Biochemist: The target is a putative pterin-4-alpha-carbinolamine dehydratase from Gammaproteobacteria.

Target sequence: MTLKQEHCEACRADAPAASQAEIGAWRDEIPDWKLIEEEGVQKLERQFSFPDFVAAMAFTGKVAALAEAEGHHPALLTEWGKVTVTWWSHKLRGLHRNDFICAARTDALAND

Starting binder: DNSYYFNFFFFSIEIEGDNLEAEAKDLRYRGRIVKVEKDGDRIRIEVRDKDGELLWVFVFRVKGLSEEEVREAFSKAFEAAR

Structure prediction before any mutation:
């Protein structure tokens, strides 16, 4: 089963953050996403390009709908011609499989 | 004169002034806290649940856009989210 076919599951506050081995394996399915770290918190980040602000906003809306449906939410920075999407798990202050699922499904929204 | 009204995804908000805190009016999202800050060409919207946990961070850069263009863009995002 690929990441883009999965749905997010409830993430308990005491769940372990993804191991480095898990992160490495799951990143293979989302190669365009960067692994970044902010204030000790690992995150997945990708920028998506569009012709103008209206197109960028429309994509922002699609990601918002995905996040509400899955019960898992990203940070979204929307600029003229660009949307930066950042996934991480707040409760873990790091990464969970849900972040990789949502990253893969975000990619699928961009390919429509 | 700094009042804004948006249909924003699954809730409606009414904002007065440049830096406001507001709650979602849609019953499905009642109890969510919406904070909106406008600083120059940047609009930041934070959404938290009733316990104060961060759900959303939206940041929009609107440099060079009219108020009407901004409203149209938010309308497009709302339609796309349906």
């Amino acid at each position: 089963m690929t990441l883009k076919q999965e749905h997010c599951e409830a993430c308990r506050a005491d769940a372990p953050a993804a191991s480095q081995a898990e992160i490495g394996a799951w990143r293979d399915e989302i190669p365009d996403w960067k692994l970044i770290e902010e204030e000790g918190v690992q995150k997945l980040e990708r920028q998506f390009s569009f012709p103008d602000f209206v197109a960028a906003m429309a994509f922002t809306g699609k990601v918002a709908a995905l996040a509400e449906a899955e019960g898992h939410h990203p940070a979204l920075l929307t600029e003229w011609g660009k949307v930066t999407v950042t996934w991480w798990s707040h409760k873990l202050r790091g990464l969970h499989r849900n972040d990789f699922i949502c990253a893969a499904r975000t990619d699928a929204l961009a390919n429509d | 004169d700094n009042s804004y009204y948006f249909n924003f995804f699954f809730f409606s908000i009414e904002i007065e002034g440049d830096n406001l805190e507001a709650e979602a009016k849609d019953l499905r999202y009642r109890g969510r806290i919406v904070k909106v800050e406008k600083d120059g060409d940047r609009i930041r919207i934070e959404v938290r649940d009733k316990d104060g946990e961060l759900l959303w961070v939206f940041v929009f850069r609107v440099k060079g856009l009219s108020e009407e263009e901004v409203r149209e863009a938010f309308s497009k995002a709302f339609e796309a989210a349906r």

Every structure and outcome here is predicted by computation, not measured.

The first trial changes the binder's phenylalanine 9 to proline, leucine 27 to proline and valine 62 to asparagine. What do the old residues touch?

Structural biologist: Phe9 rests on the target's Gly61 and Ala64, Val62 on its Phe53, and Leu27 has no consistent partner. The calculation strongly disfavors the variant and finds no reliable binding arrangement. The prolines may strain their loops, and asparagine may suit an aromatic neighbor poorly, but the effects cannot be separated.

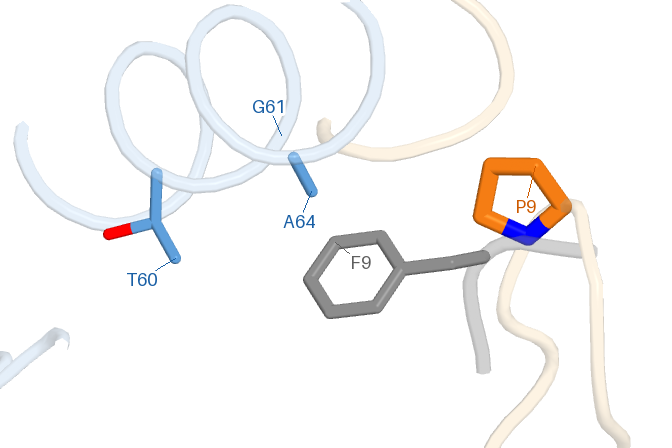
Phenylalanine 9 to proline near the target's Thr60, Gly61 and Ala64, with the old side chain gray, the new one orange and target residues blue. Throughout, dashed lines are the polar contacts of just the one model drawn; a bond that most other predictions lack is treated as absent in the text.

Biochemist: What about leucine 54 to threonine, leucine 55 to tyrosine and alanine 73 to tyrosine?

Structural biologist: Leu54 leans on the target's His90, Leu55 grazes its His73, Pro74 and His90, and Ala73 meets its Phe53. The result is a large predicted loss. The binder's placement becomes uncertain, leaving no contacts to show which change matters.

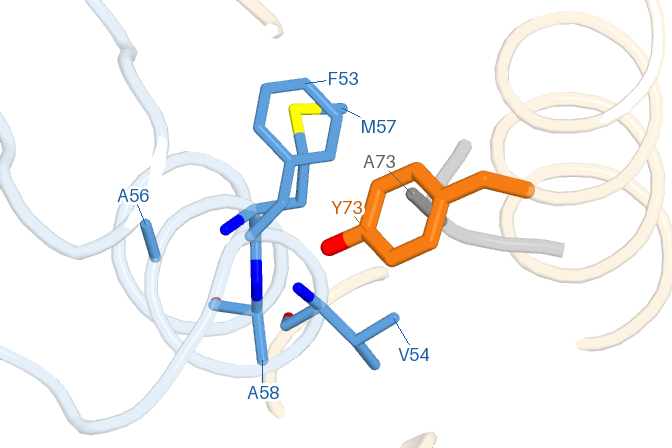
Alanine 73 to tyrosine, overlaid on the parent's pose, near the target's Phe53, Val54 and Met57.

Biochemist: And phenylalanine 10 to methionine, phenylalanine 58 to tyrosine and alanine 81 to isoleucine?

Structural biologist: On the target, Phe10 contacts Glu68, Phe58 covers Thr60 and Leu76, and Ala81 brushes Gly61. The set is predicted to destabilize the complex. Ile81 reaches the target's Gly61 and Ala65, but Met10 has no lasting contact and Tyr58 trades Thr60 for Ala64. The binder's Trp56 also loses the target's Ala67 and Pro74, so the added hydroxyl may disturb nearby packing.

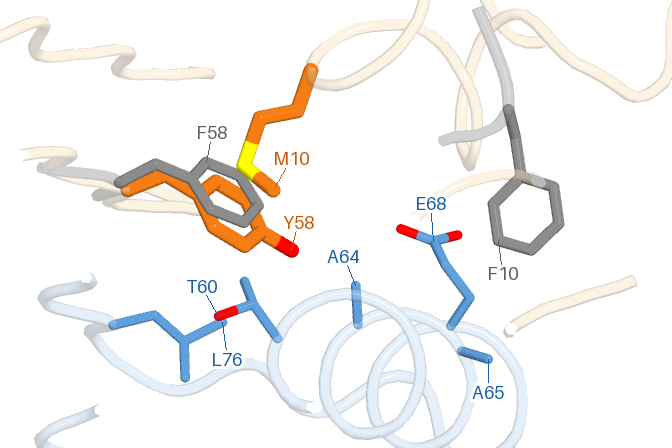
Phenylalanine 58 to tyrosine and phenylalanine 10 to methionine, with the target's Thr60, Ala64, Glu68 and Leu76.

Biochemist: How does alanine 73 to glycine fare alone?

Structural biologist: Ala73, in the binder's helix, sits against the target's Phe53. The change is favored by the calculation, and this becomes the parent. Gly73 itself hardly makes contact, but the binder's Leu65, Glu72 and Ala80 pick up the target's Trp80, Val54 and Gly61, respectively. The helix may settle differently, apparently outweighing a lost salt bridge between binder Arg32 and target Glu68.

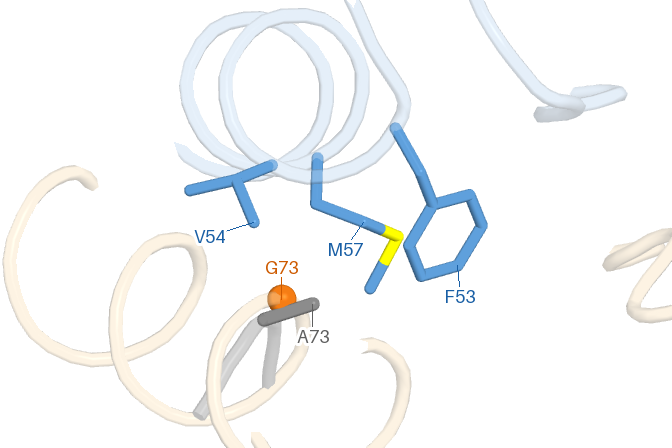
Alanine 73 to glycine beside the target's Phe53, Val54 and Met57.

Biochemist: Next come arginine 28 to valine, phenylalanine 60 to tryptophan and arginine 61 to phenylalanine.

Structural biologist: Arg28 skims the target's Glu68, and Phe60 lies on its Met57 and Thr78. Arg61 makes a backbone hydrogen bond to the target's Thr78 and a salt bridge to its Glu79. These changes are expected to reduce affinity. Trp60 finds no new partners, Val28 has none, and Phe61 keeps the backbone bond but offers the carboxylate no polar group. That mismatch may contribute, as may the binder's Tyr29 losing its hydrogen bond to target Glu68.

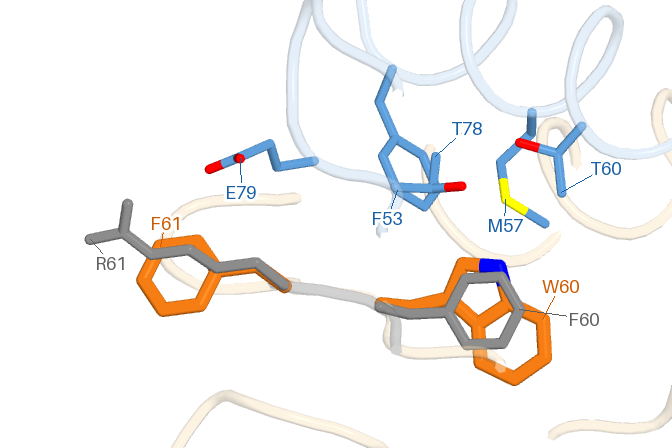
Arginine 61 to phenylalanine and phenylalanine 60 to tryptophan, with the target's Met57, Thr78 and Glu79.

Biochemist: What happens with tryptophan 56 to tyrosine, arginine 61 to lysine and alanine 77 to glycine?

Structural biologist: Trp56 nestles among the target's Ala64, Ala67, Glu68, His73 and Pro74, hydrogen bonding to Glu68. Arg61 pairs with the target's Glu79, and Ala77 touches its Met57. This is a predicted gain, and all three are carried forward. Tyr56 keeps those contacts and adds a hydrogen bond to the backbone of target Ala64, a plausible benefit, though not an isolated one. Lys61 lies along the target's Leu77 and Glu79 without a salt bridge, and Gly77 makes little contact. The bridge from binder Arg32 returns.

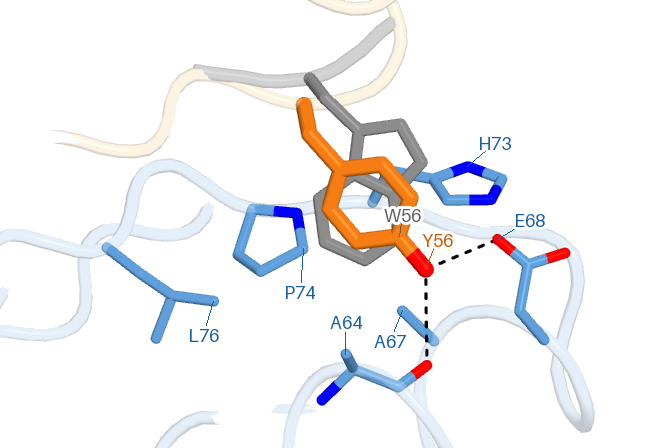
Tryptophan 56 to tyrosine among the target's Ala64, Ala67, Glu68, His73 and Pro74.

Biochemist: And alanine 80 to valine?

Structural biologist: Ala80 faces Ala58 and Gly61 on the target's helix. Predicted binding is essentially unchanged, so the parent stays. Valine also reaches the target's Lys62, but that contact seems to add little.

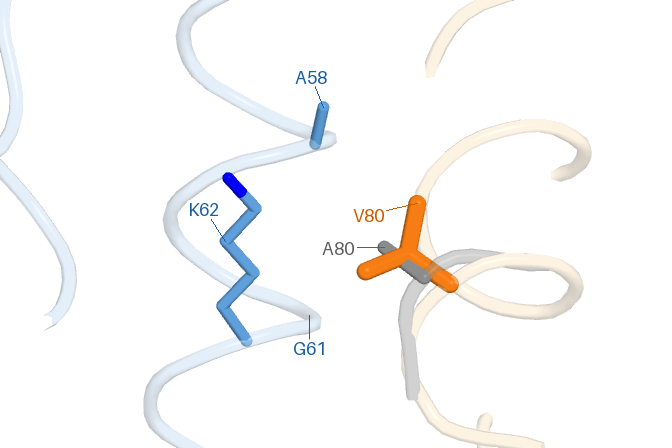
Alanine 80 to valine against the target's Ala58, Gly61 and Lys62.

Biochemist: What of glutamate 21 to serine, arginine 28 to lysine and serine 75 to arginine?

Structural biologist: None has a regular partner on the target, and the calculation is indifferent to the set. The replacements also stay clear of the target, which probably explains it.

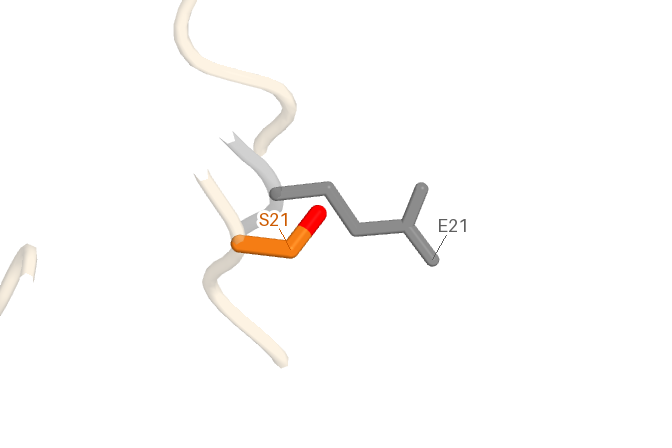
Glutamate 21 to serine, with no target residue near enough to draw.

Biochemist: Then glutamate 53 to leucine, glutamate 72 to methionine and alanine 81 to glutamate?

Structural biologist: Glu53 grazes the target's His90, Glu72 rests on its Val54, and Ala81 on its Gly61. Expected affinity stays about level. Leu53 finds the target's Lys91 and Glu81 spreads onto its Ala64 and Ala65, while Met72 loosens from Val54. Binder Lys61 gains a salt bridge to target Glu79. These shifts may be minor or may cancel.

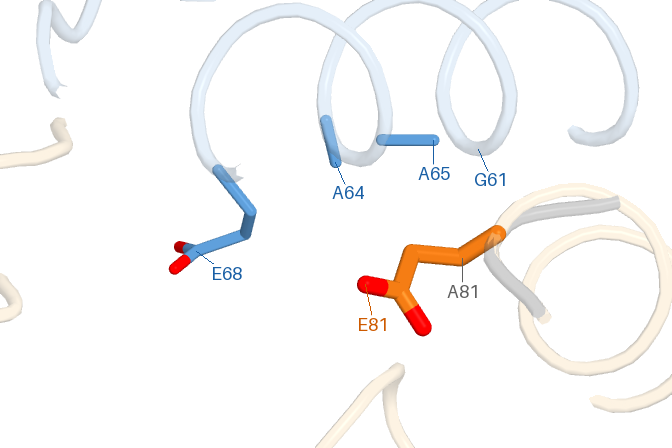
Alanine 81 to glutamate near the target's Gly61, Ala64, Ala65 and Glu68.

Biochemist: How about glutamate 69 to tryptophan?

Structural biologist: Glu69 lies at the fringe of the target's Phe53, Val54 and Trp80. The change is disfavored by the calculation. Despite aromatic neighbors, Trp69 only brushes Phe53, and the contacts do not explain the loss.

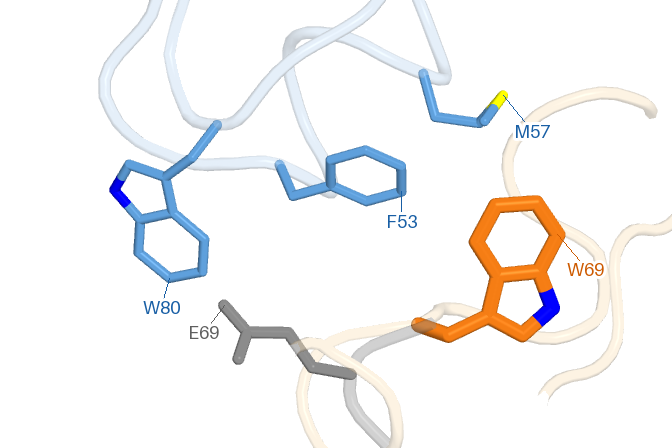
Glutamate 69 to tryptophan near the target's Phe53, Met57 and Trp80.

Biochemist: And glycine 73 to tyrosine?

Structural biologist: Gly73 lightly contacts the target's Phe53, Val54 and Met57. There is no clear predicted gain or loss, and glycine stays. Tyr73 packs against Phe53 and Val54, while the binder's Glu72 and Lys76 let go of Val54. A large ring evidently fits in this parent, so tyrosine alone may not account for the second trial's result.

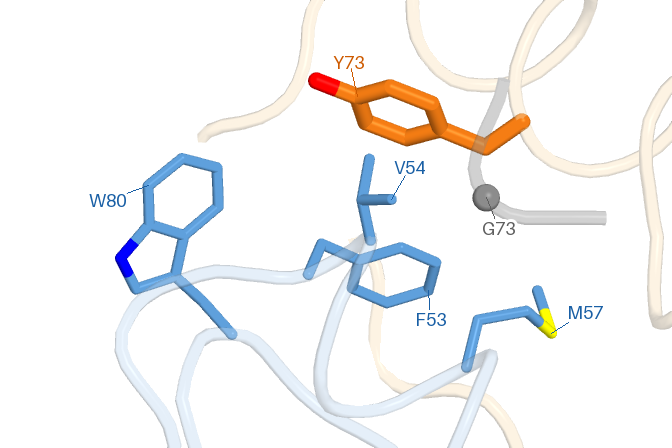
Glycine 73 to tyrosine beside the target's Phe53, Val54, Met57 and Trp80.

Biochemist: What does alanine 80 to tyrosine do?

Structural biologist: Ala80 still meets the target's Ala58 and Gly61. The predicted stability of the complex hardly moves. Like valine, tyrosine adds the target's Lys62, suggesting that this position accepts bulk without profiting from it.

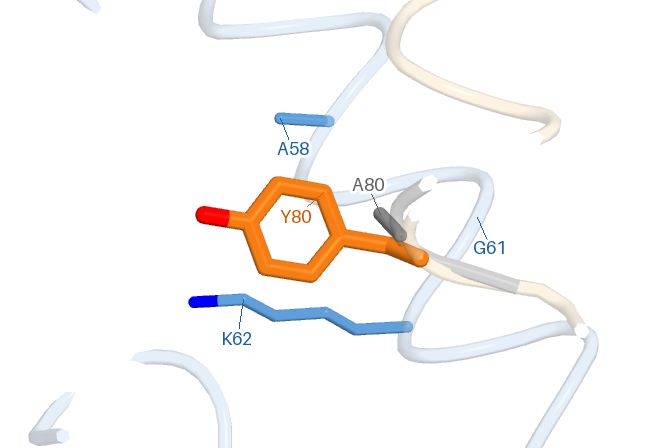
Alanine 80 to tyrosine against the target's Ala58, Gly61 and Lys62.

Biochemist: Now phenylalanine 10 to valine, arginine 32 to lysine and phenylalanine 58 to tyrosine.

Structural biologist: Phe10 skims the target's Glu68, Arg32 forms a salt bridge with it, and Phe58 covers the target's Thr60 and Leu76. The combination is a predicted loss. Val10 and Lys32 hold no contacts, although binder Arg28 takes over the bridge. Tyr58 again shifts onto the target's Ala64, and binder Tyr56 loses its packing and hydrogen bond there. The tyrosines may compete, but both Tyr58 variants also replace Phe10, so the cause is unsettled.

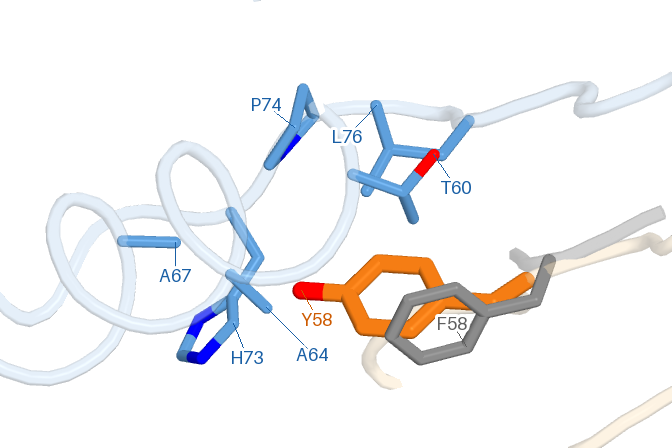
Phenylalanine 58 to tyrosine near the target's Thr60, Ala64 and Leu76.

Biochemist: What about leucine 54 to methionine, leucine 65 to phenylalanine and phenylalanine 74 to valine?

Structural biologist: Leu54 contacts the target's His90, Leu65 its Phe53 and Trp80, and Phe74 its Met57. The trio is predicted to destabilize the complex severely. Phe65 keeps both partners, but Met54 and Val74 scarcely reach theirs, and binder Phe8 also leaves Met57. Uncovering that hydrophobic methionine could be costly, as could the weaker hold on His90.

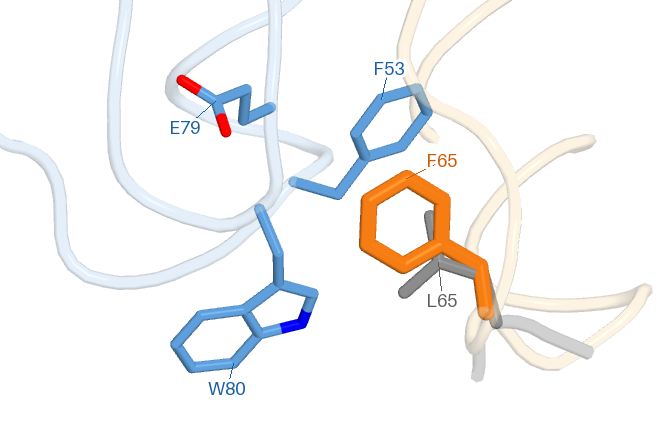
Leucine 65 to phenylalanine with the target's Phe53, Glu79 and Trp80.

Biochemist: And phenylalanine 8 to histidine, valine 70 to glutamate and lysine 76 to arginine?

Structural biologist: Phe8 lies on the target's Met57, Val70 grazes its Phe53, and Lys76 rests on its Val54. Affinity is expected to fall sharply. No trustworthy complex emerges, so I can only infer that polar groups at 8 and 70 suit this hydrophobic patch poorly or upset the binder's fold.

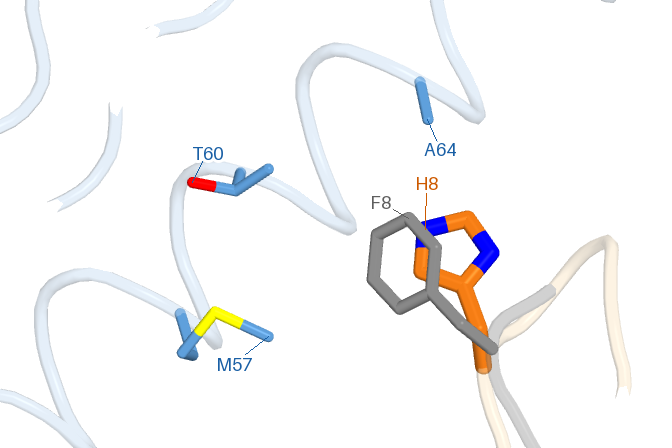
Phenylalanine 8 to histidine, overlaid on the parent's pose, near the target's Met57, Thr60 and Ala64.

Biochemist: How do arginine 32 to tyrosine, valine 59 to leucine and glutamate 72 to methionine fare?

Structural biologist: Arg32 pairs with the target's Glu68, and Glu72 touches its Val54. Val59 lies against the target's Leu77 and makes backbone hydrogen bonds to its Leu76 and Thr78. The calculation rates the variant about level with the parent, which stays. Leu59 preserves all of valine's contacts, while Tyr32 and Met72 make only faint ones. The salt bridge therefore looks dispensable.

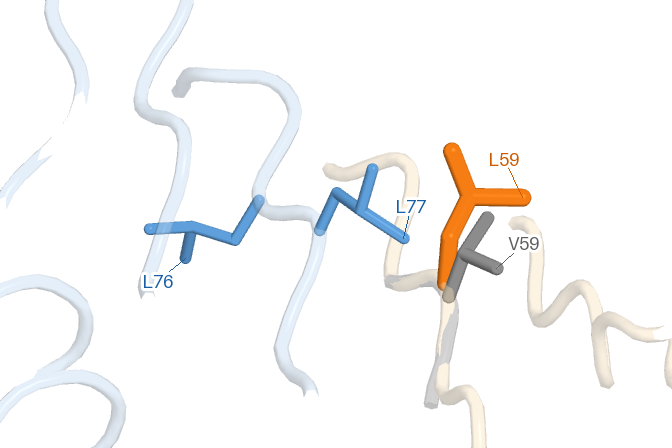
Valine 59 to leucine beside the target's Leu76 and Leu77.

Biochemist: What about valine 57 to isoleucine, lysine 61 to asparagine and valine 62 to leucine?

Structural biologist: Val57 touches the target's Ala75 and bonds through its backbone to Pro74 and Leu76. Lys61 lies along the target's Leu77 and Glu79, and Val62 now hardly reaches its Phe53. The changes are expected to enhance affinity, and all are kept. Ile57 retains valine's contacts, Asn61 hydrogen bonds to Glu79 while keeping the backbone bond to target Thr78, and the longer Leu62 packs against Phe53. Either new interaction could explain the gain.

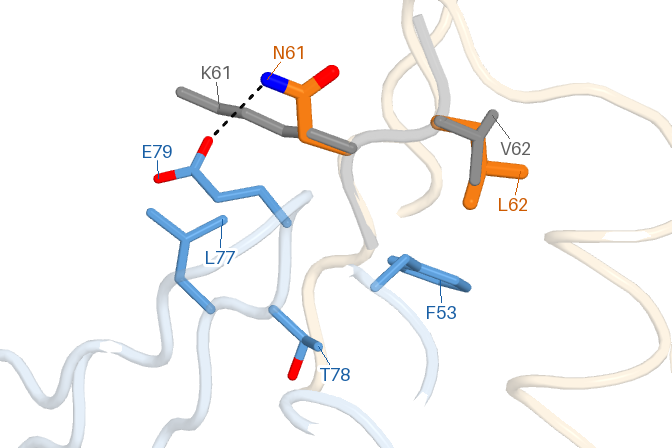
Lysine 61 to asparagine and valine 62 to leucine, with the target's Phe53, Leu77, Thr78 and Glu79.

Biochemist: Which design is best overall?

Structural biologist: That one, a large predicted gain over the start, with a confidently modelled interface. It carries Tyr56, Ile57, Asn61, Leu62, Gly73 and Gly77.

Final binder: DNSYYFNFFFFSIEIEGDNLEAEAKDLRYRGRIVKVEKDGDRIRIEVRDKDGELLYIFVFNLKGLSEEEVREGFSKGFEAAR

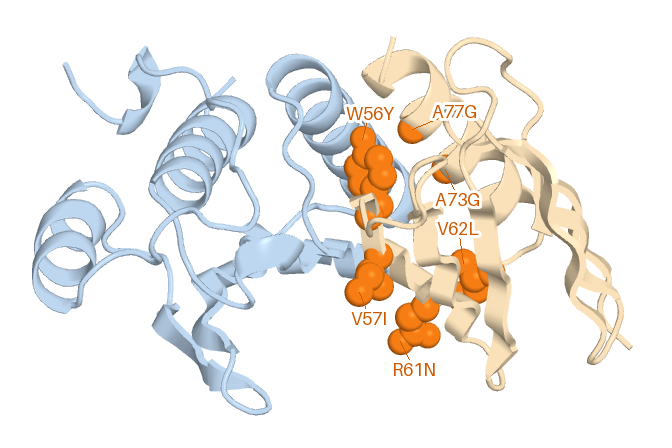
The final complex, with the target pale blue, the binder pale orange and side chains that differ from the start as orange spheres.

Biochemist: So what does this target want from a binder?

Structural biologist: The predictions favor a strand that pairs with the target's backbone from Pro74 to Thr78, with aliphatic side chains at binder positions 57 and 59. They favor tyrosine at 56, hydrogen bonding to the target's Ala64 and Glu68, and a polar residue at 61 beside its Glu79, with no salt bridge required. The best design covers the target's Met57 and Thr60 with phenylalanines at 8, 58, 60 and 74, its Phe53 and Trp80 with leucines at 62 and 65, and its His90 with leucine at 54.

Glycine is favored over alanine at binder position 73, though tyrosine does about as well, and extra bulk at 80 brings no predicted benefit. The calculation disfavors tryptophan at 69. On the weaker evidence of combined changes, it also argues against prolines at 9 and 27, tyrosine at 58, replacing Leu54, and smaller or more polar side chains where the binder covers the target's Phe53 and Met57 from positions 8, 62 and 74.